A nanobody against a HigB family toxin from Hymenobacter

The target was a HigB family toxin from a type II toxin-antitoxin system of Hymenobacter, possibly a single domain of the protein. Its site consisted largely of strands bearing hydrophobic side chains, bordered by charged residues and loops. All structures and binding effects described here were predicted by computation, and none is an experimental finding.

Target sequence: MVIIKLQPLRDFIAAYPDARASLSQWITTVEQADWGTPNELKSVYPNASLVANDRVVFNISGNRYRLVVLIIYRVRTVFIRFIGPHSAYDQLDVATV

Starting nanobody: EVQLVESGGGLVRAGGSLRLSCAASLRIDSSDFIIVGWFRQDPGKEREFVAAIEGRDGYTSYPDSVKGRFTISKDNARNAVYLQMNNLKPEDTAVYYCAVNDAEIDDGSEGFYWGQGTQVTVSS

Numbering is sequential along each chain. Initially, the binder's CDR1 residues Asp32, Phe33 and Ile35 met target Ile4, Lys5, Val75, Thr77 and Phe79. In CDR2, Glu54 touched target Ile4 and Ser61 target Val2. CDR3 reached target Ile72, Arg74, Val75 and Phe79, while framework aromatics covered target Arg74 to Arg76. Every substitution below was made in the binder, on the best design so far, called the current lead.

Trial 1. There was reason to expect that Ala103 to Val with Ile105 to Glu, both in CDR3, strengthened binding. Neither new residue made steady contact, so the cause was unclear. Elsewhere, binder Phe33, Ile35 and Tyr59 gained target Arg81, Phe79 and Ile4 respectively, while Asp32 lost its salt bridge to target Lys5. Both substitutions were kept.

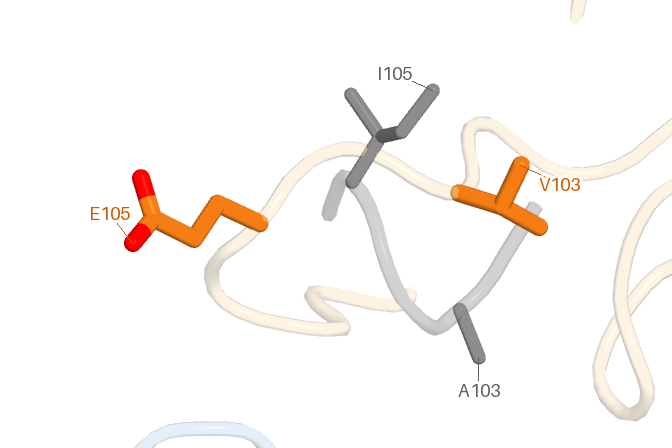
Ala103 to Val and Ile105 to Glu, superposed, with old side chains gray and new ones orange; target residues, blue in close-ups, are too distant to appear. Only one of the repeated predictions is pictured each time, with dashes for its possible hydrogen bonds; the text follows the consensus of the predictions, so the two can differ.

Trial 2. The variant combining Phe33 to Leu, Ser109 to Arg and Phe112 to Met was likely to bind far less avidly than the current lead. It could not be placed reliably. Phe33 had rested on target Phe79 and Arg81, and Phe112 on target Ile72, Arg74 and Val75. Losing both rings was a plausible cause, though Arg109 could not be excluded.

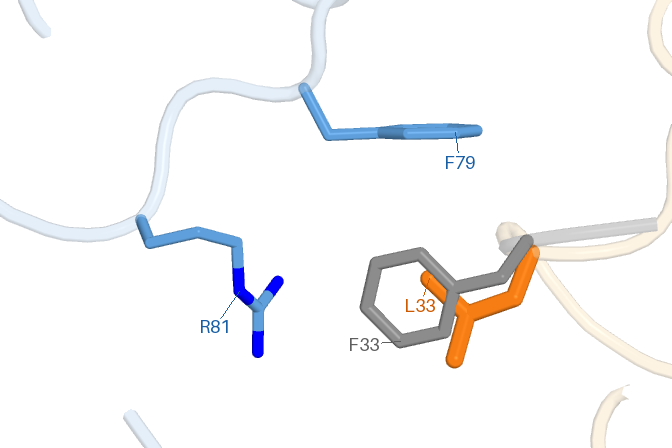
Phe33 to Leu, overlaid on the earlier pose, with target Phe79 and Arg81.

Trial 3. When Phe33 to Tyr and Ser61 to His were applied, the modelled association weakened greatly. No dependable binding mode emerged to show whether the hydroxyl added near target Phe79 and Arg81 or the ring introduced beside target Val2 was responsible.

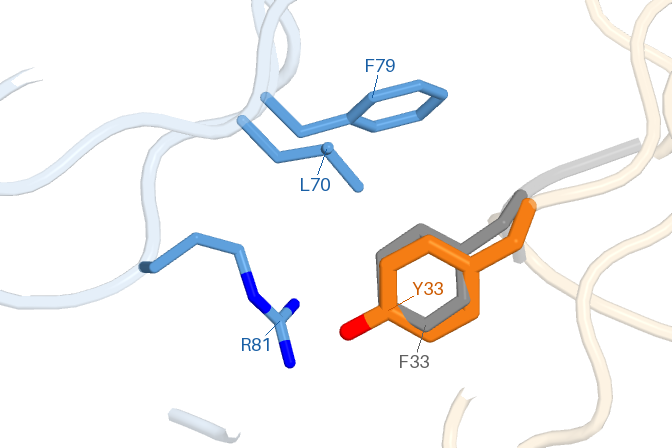
Phe33 to Tyr, overlaid on the earlier pose, with target Leu70, Phe79 and Arg81.

Trial 4. With Asp32 to Phe, Ser61 to Arg and Ser109 to Tyr, the binder was predicted to grip better. Phe32 lay against target Ile4 and Lys5, and Arg61 reached target Arg76 as well as Val2. Tyr109 kept a backbone hydrogen bond to target Asp54 and added packing on that residue, Ile72, Tyr73 and Arg74. The larger side chains presumably buried more surface, and all three were carried forward.

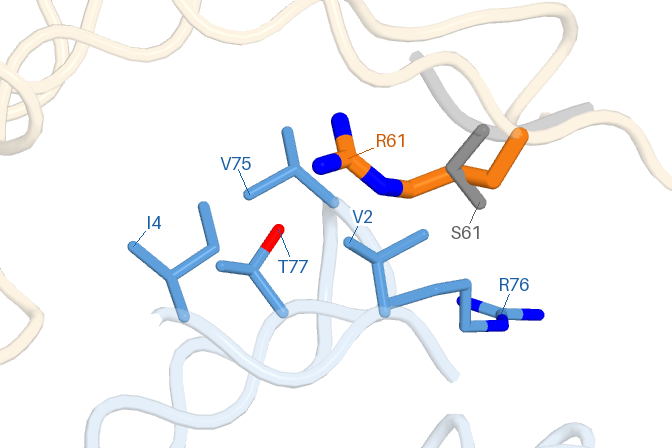
Ser61 to Arg, with target Val2, Ile4, Val75, Arg76 and Thr77.

Trial 5. The binder carrying Asn101 to Val and Val103 to Ala outperformed the current lead in predicted binding. Asn101 had only grazed target Ile72, whereas valine packed against it, a sensible pairing of aliphatic groups. Ala103 gave up target Ile72, which Val103 had by then reached, but retained Phe79. The pair was adopted.

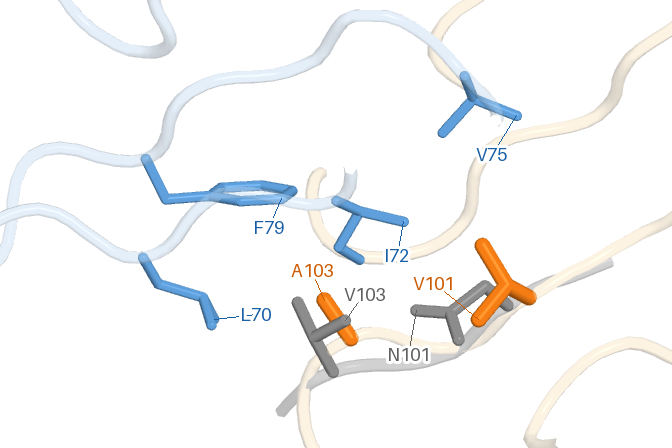
Asn101 to Val and Val103 to Ala, with target Leu70, Ile72, Val75 and Phe79.

Trial 6. Asp57 to Arg with Arg61 to Ser, both in CDR2, was expected to make binding much weaker. Reversing the charge at 57 abolished a salt bridge to target Lys5. Serine scarcely reached the surface, forfeiting Arg61's hydrogen bonds to target Thr77 and the Val75 backbone. Either loss could have mattered.

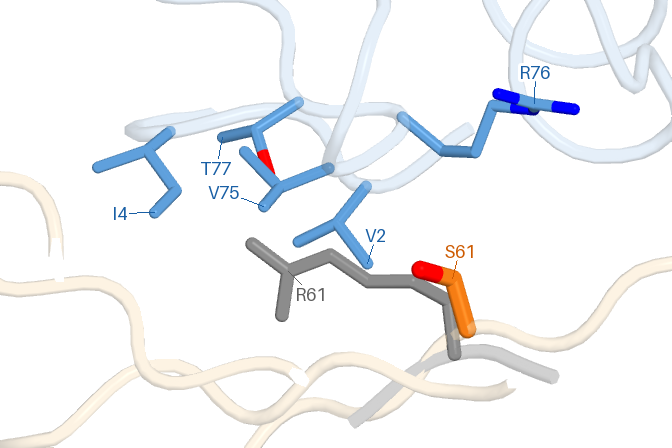
Arg61 to Ser, with target Val2, Val75, Arg76 and Thr77.

Trial 7. The variant with Phe33 to Val and Thr60 to Leu was likely to bind far less avidly. Val33 still touched target Phe79, and position 60 remained marginal to target Val2. However, binder Phe32 lost target Lys5 and Arg61 lost both hydrogen bonds, suggesting that the smaller residue at 33 or the larger one at 60 unsettled the interface.

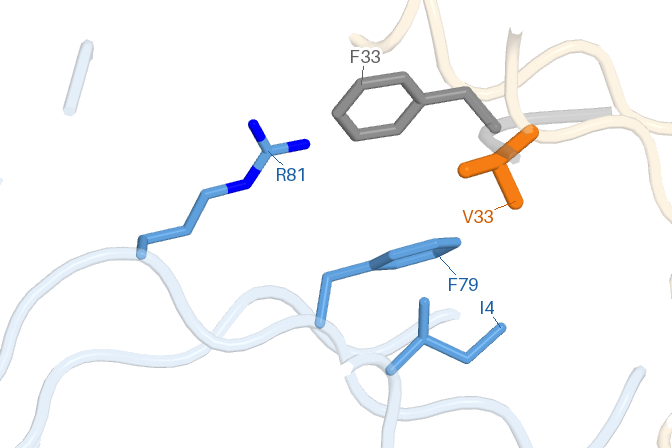
Phe33 to Val, with target Ile4, Phe79 and Arg81.

Trial 8. When Val101 to Thr and Tyr109 to Val were applied, predicted binding persisted about unchanged. Threonine, shaped like valine, still met target Ile72. Tyr109 only brushed target Arg74 in the current lead, so losing that contact apparently cost little. Neither substitution was retained.

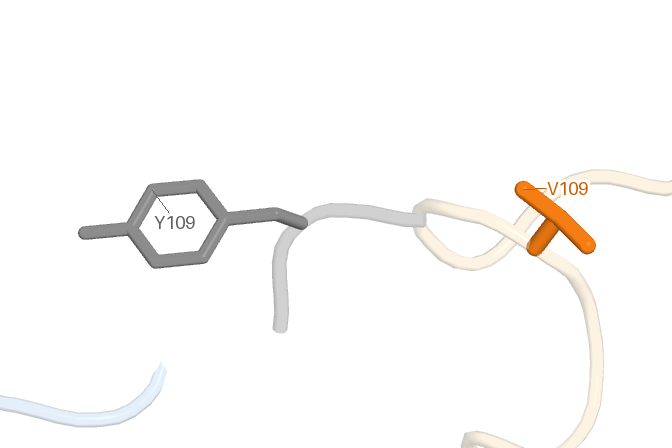
Tyr109 to Val, superposed, with no target residue near enough to draw.

Trial 9. With Ile35 to Phe alone, the modelled grip became far worse, and no trustworthy placement was found. Isoleucine had fitted among target Val75, Thr77 and Phe79, where a rigid, bulkier ring probably lacked room.

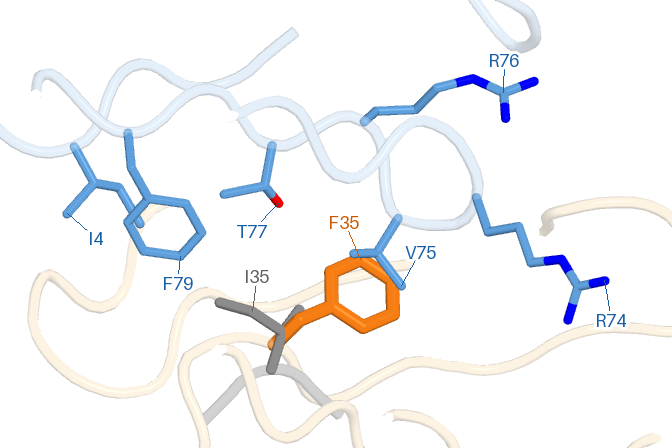
Ile35 to Phe, overlaid on the earlier pose, with target Val75, Thr77 and Phe79.

Trial 10. The binder carrying Phe32 to Leu, Asp57 to Ser and Ala103 to Pro fell far short of the current lead in predicted binding. Its position was uncertain. The substitutions removed a ring from target Ile4 and Lys5, deleted the acid paired with Lys5, and constrained the CDR3 backbone beside target Phe79. Their effects could not be separated.

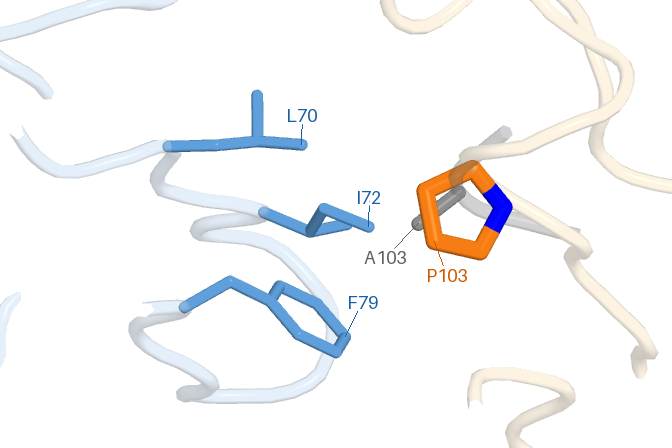
Ala103 to Pro, with target Leu70, Ile72 and Phe79.

Trial 11. There was reason to expect that Arg61 to Trp with Glu104 to Tyr weakened binding. Tryptophan preserved the contact with target Val2 and the bond to the Val75 backbone, but not that to Thr77. Tyr104 could not reproduce glutamate's salt bridge to target Arg81, so polar pairings were lost at both positions.

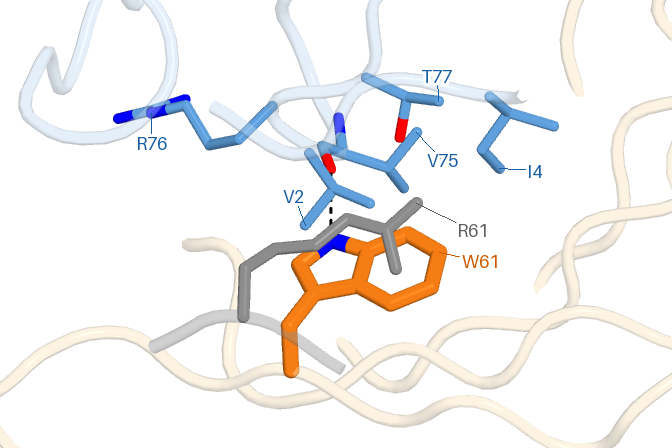
Arg61 to Trp, with target Val2, Val75, Arg76 and Thr77.

Trial 12. The variant with Phe33 to Trp and Glu110 to Asp was likely to bind about as well as the current lead. The indole extended from target Phe79 to Arg81, while neither acid at 110 made lasting contact. A larger aromatic thus seemed tolerated at 33, but the current lead stood.

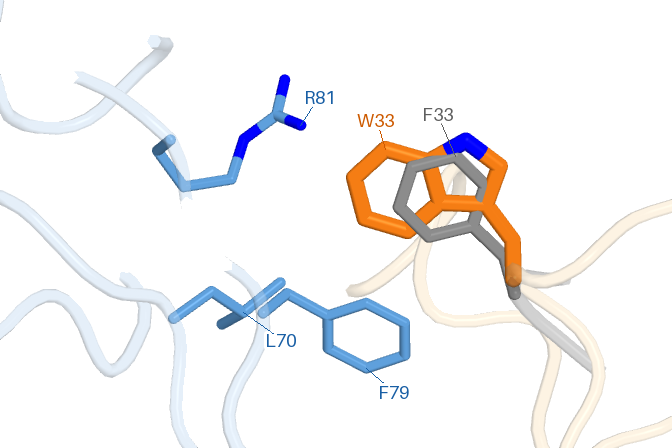
Phe33 to Trp, with target Leu70, Phe79 and Arg81.

Trial 13. When Phe33 to Tyr was applied alone, predicted binding strengthened. Tyrosine kept target Phe79 and added Arg81, whose guanidinium group suits a ring with a polar tip, and binder Ala103 gained target Ile72. Tyr33 was kept. The outcome of trial 3 therefore probably reflected His61 or the earlier background.

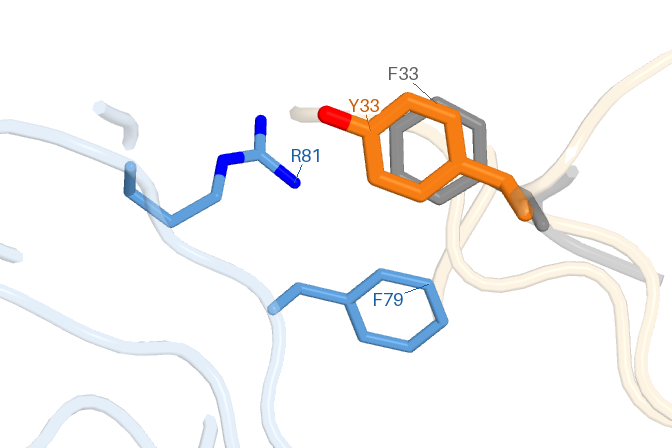
Phe33 to Tyr, with target Phe79 and Arg81.

Trial 14. With Phe32 to Asp and Arg61 to His, the binder was predicted to grip far worse. No reliable arrangement was obtained. Phe32 had covered target Ile4, Lys5 and Phe79, while Arg61 had lain along target Val2 and Arg76 and bonded to Thr77. In this background the replacements apparently did not compensate.

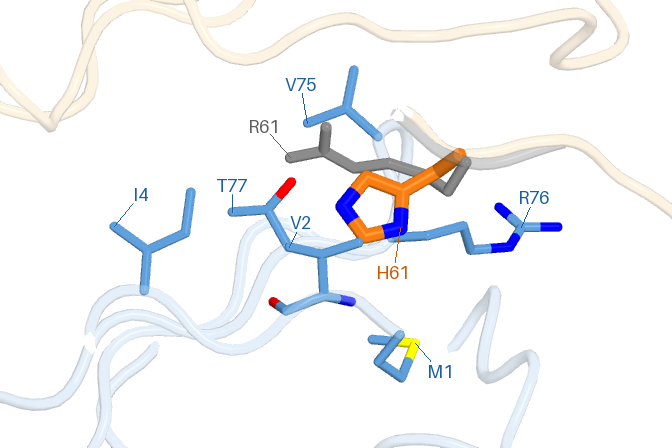
Arg61 to His, overlaid on the earlier pose, with target Val2, Arg76 and Thr77.

Trial 15. The binder carrying Arg61 to Leu and Glu105 to Asp greatly underperformed the current lead in modelled binding. Leucine touched target Met1, Val2 and Arg76 but could not hydrogen-bond to Thr77, and Asp105 merely skimmed target Arg81. Binder Phe32, Tyr59 and Ala103 also lost packing, which a new backbone bond from Ala103 to target Arg81 seemingly did not offset.

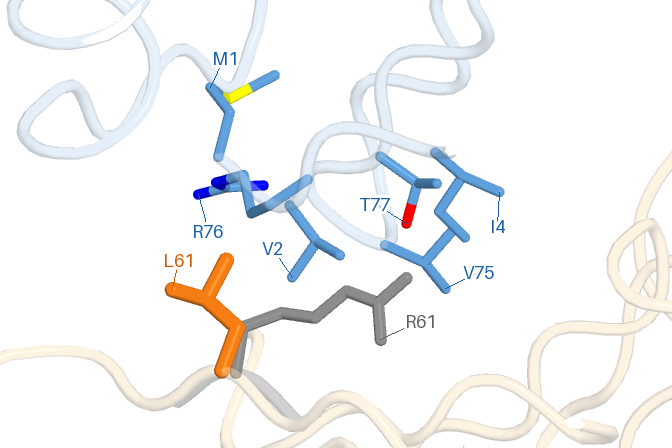
Arg61 to Leu, with target Met1, Val2, Arg76 and Thr77.

Trial 16. Ala52 to Leu with Ala103 to Leu was expected to make binding much weaker. Residue 52 moved from target Val75 to Phe79, and residue 103 left Phe79 for target Asp54 and Leu70, keeping Ile72. The whole binder shifted and CDR1 lost contacts, as though the added bulk had pushed it aside.

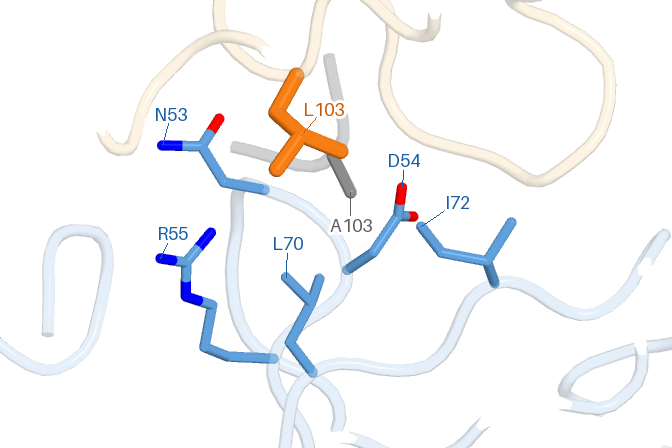
Ala103 to Leu, superposed, with target Asp54, Leu70 and Ile72.

Trial 17. The variant with Glu54 to Met and Arg61 to Met was likely to bind far less avidly. Met54 stayed on target Ile4, while Met61, like leucine, gained target Met1 without bonding to Thr77. Binder Asp57 lost target Lys5 and CDR1 packing diminished. Added hydrophobicity appeared a poor exchange for polar pairing.

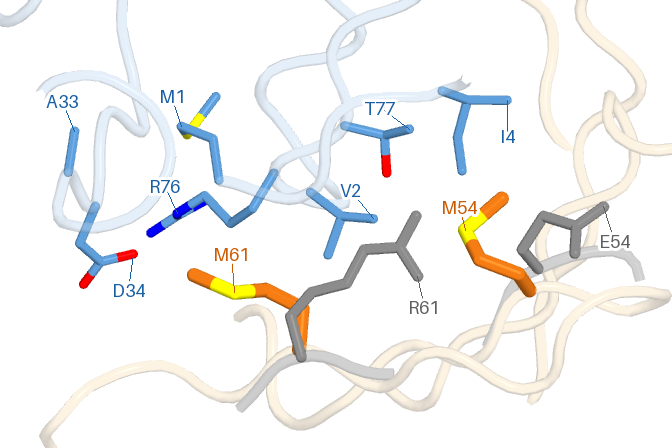
Glu54 to Met and Arg61 to Met, with target Met1, Val2, Ile4, Arg76 and Thr77.

Trial 18. When Phe32 to Asp, Glu54 to Gln and Arg61 to His were applied together, predicted binding strengthened. Asp32 formed a salt bridge with target Lys5, and His61 hydrogen-bonded to target Asp34 while resting on Arg76. Only Gln54 distinguished this variant from trial 14, so it was decisive in this combination. It touched target Ile4 just as glutamate had, but a neutral amide may have better suited that nonpolar neighbor and the binder's nearby acids. All three were kept.

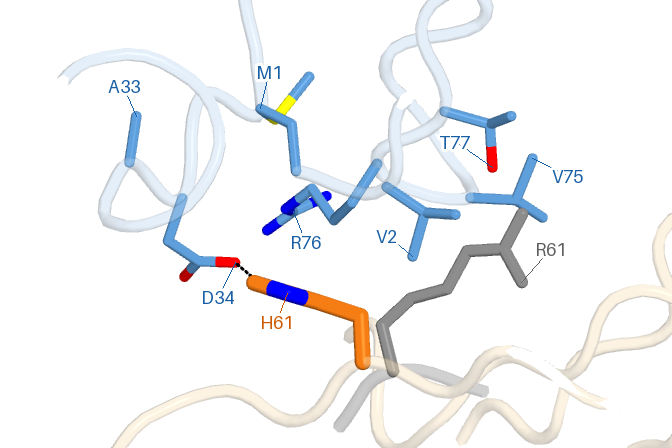
Arg61 to His, with target Val2, Asp34, Arg76 and Thr77.

The trial 18 design was the best overall, with a confidently modelled interface and far better predicted binding than the start. It differed from the start by Tyr33, Gln54, His61, Val101, Glu105 and Tyr109.

Final nanobody: EVQLVESGGGLVRAGGSLRLSCAASLRIDSSDYIIVGWFRQDPGKEREFVAAIQGRDGYTHYPDSVKGRFTISKDNARNAVYLQMNNLKPEDTAVYYCAVVDAEEDDGYEGFYWGQGTQVTVSS

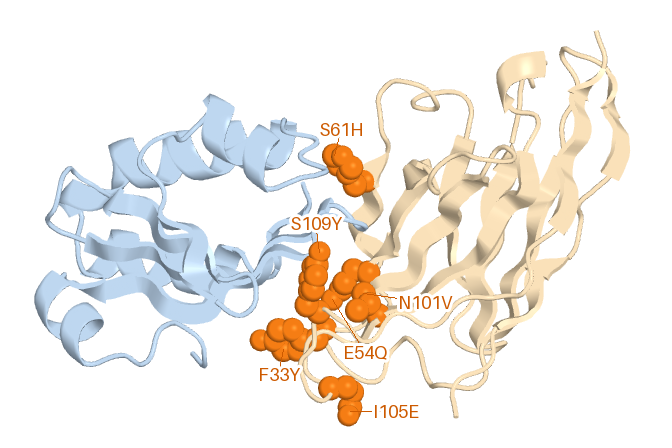
The final complex, with the target pale blue, the binder pale orange and side chains differing from the start as orange spheres.

The predictions favored a close hydrophobic fit over target Ile72, Val75 and Phe79. This came from binder Ile35, small residues at 52 and 103, valine at 101, and the aromatics Phe39, Phe49 and Phe112, with Trp114 against target Arg74. Position 33 was best served by an aromatic, especially tyrosine, which finally packed on target Phe79 and hydrogen-bonded to Arg81.

Around that core, the predictions favored complementary polar groups: binder Asp57 and Asp32 facing target Lys5, and a hydrogen-bonding residue with enough reach at 61. Arginine served there, whereas histidine, like the return to Asp32, succeeded only alongside Gln54. Phenylalanine at 35 was disfavored on its own. Leucines at 52 and 103, aliphatic residues at 33 or 61, and loss of the acid at 57 also appeared best avoided, although each was tested only in combination.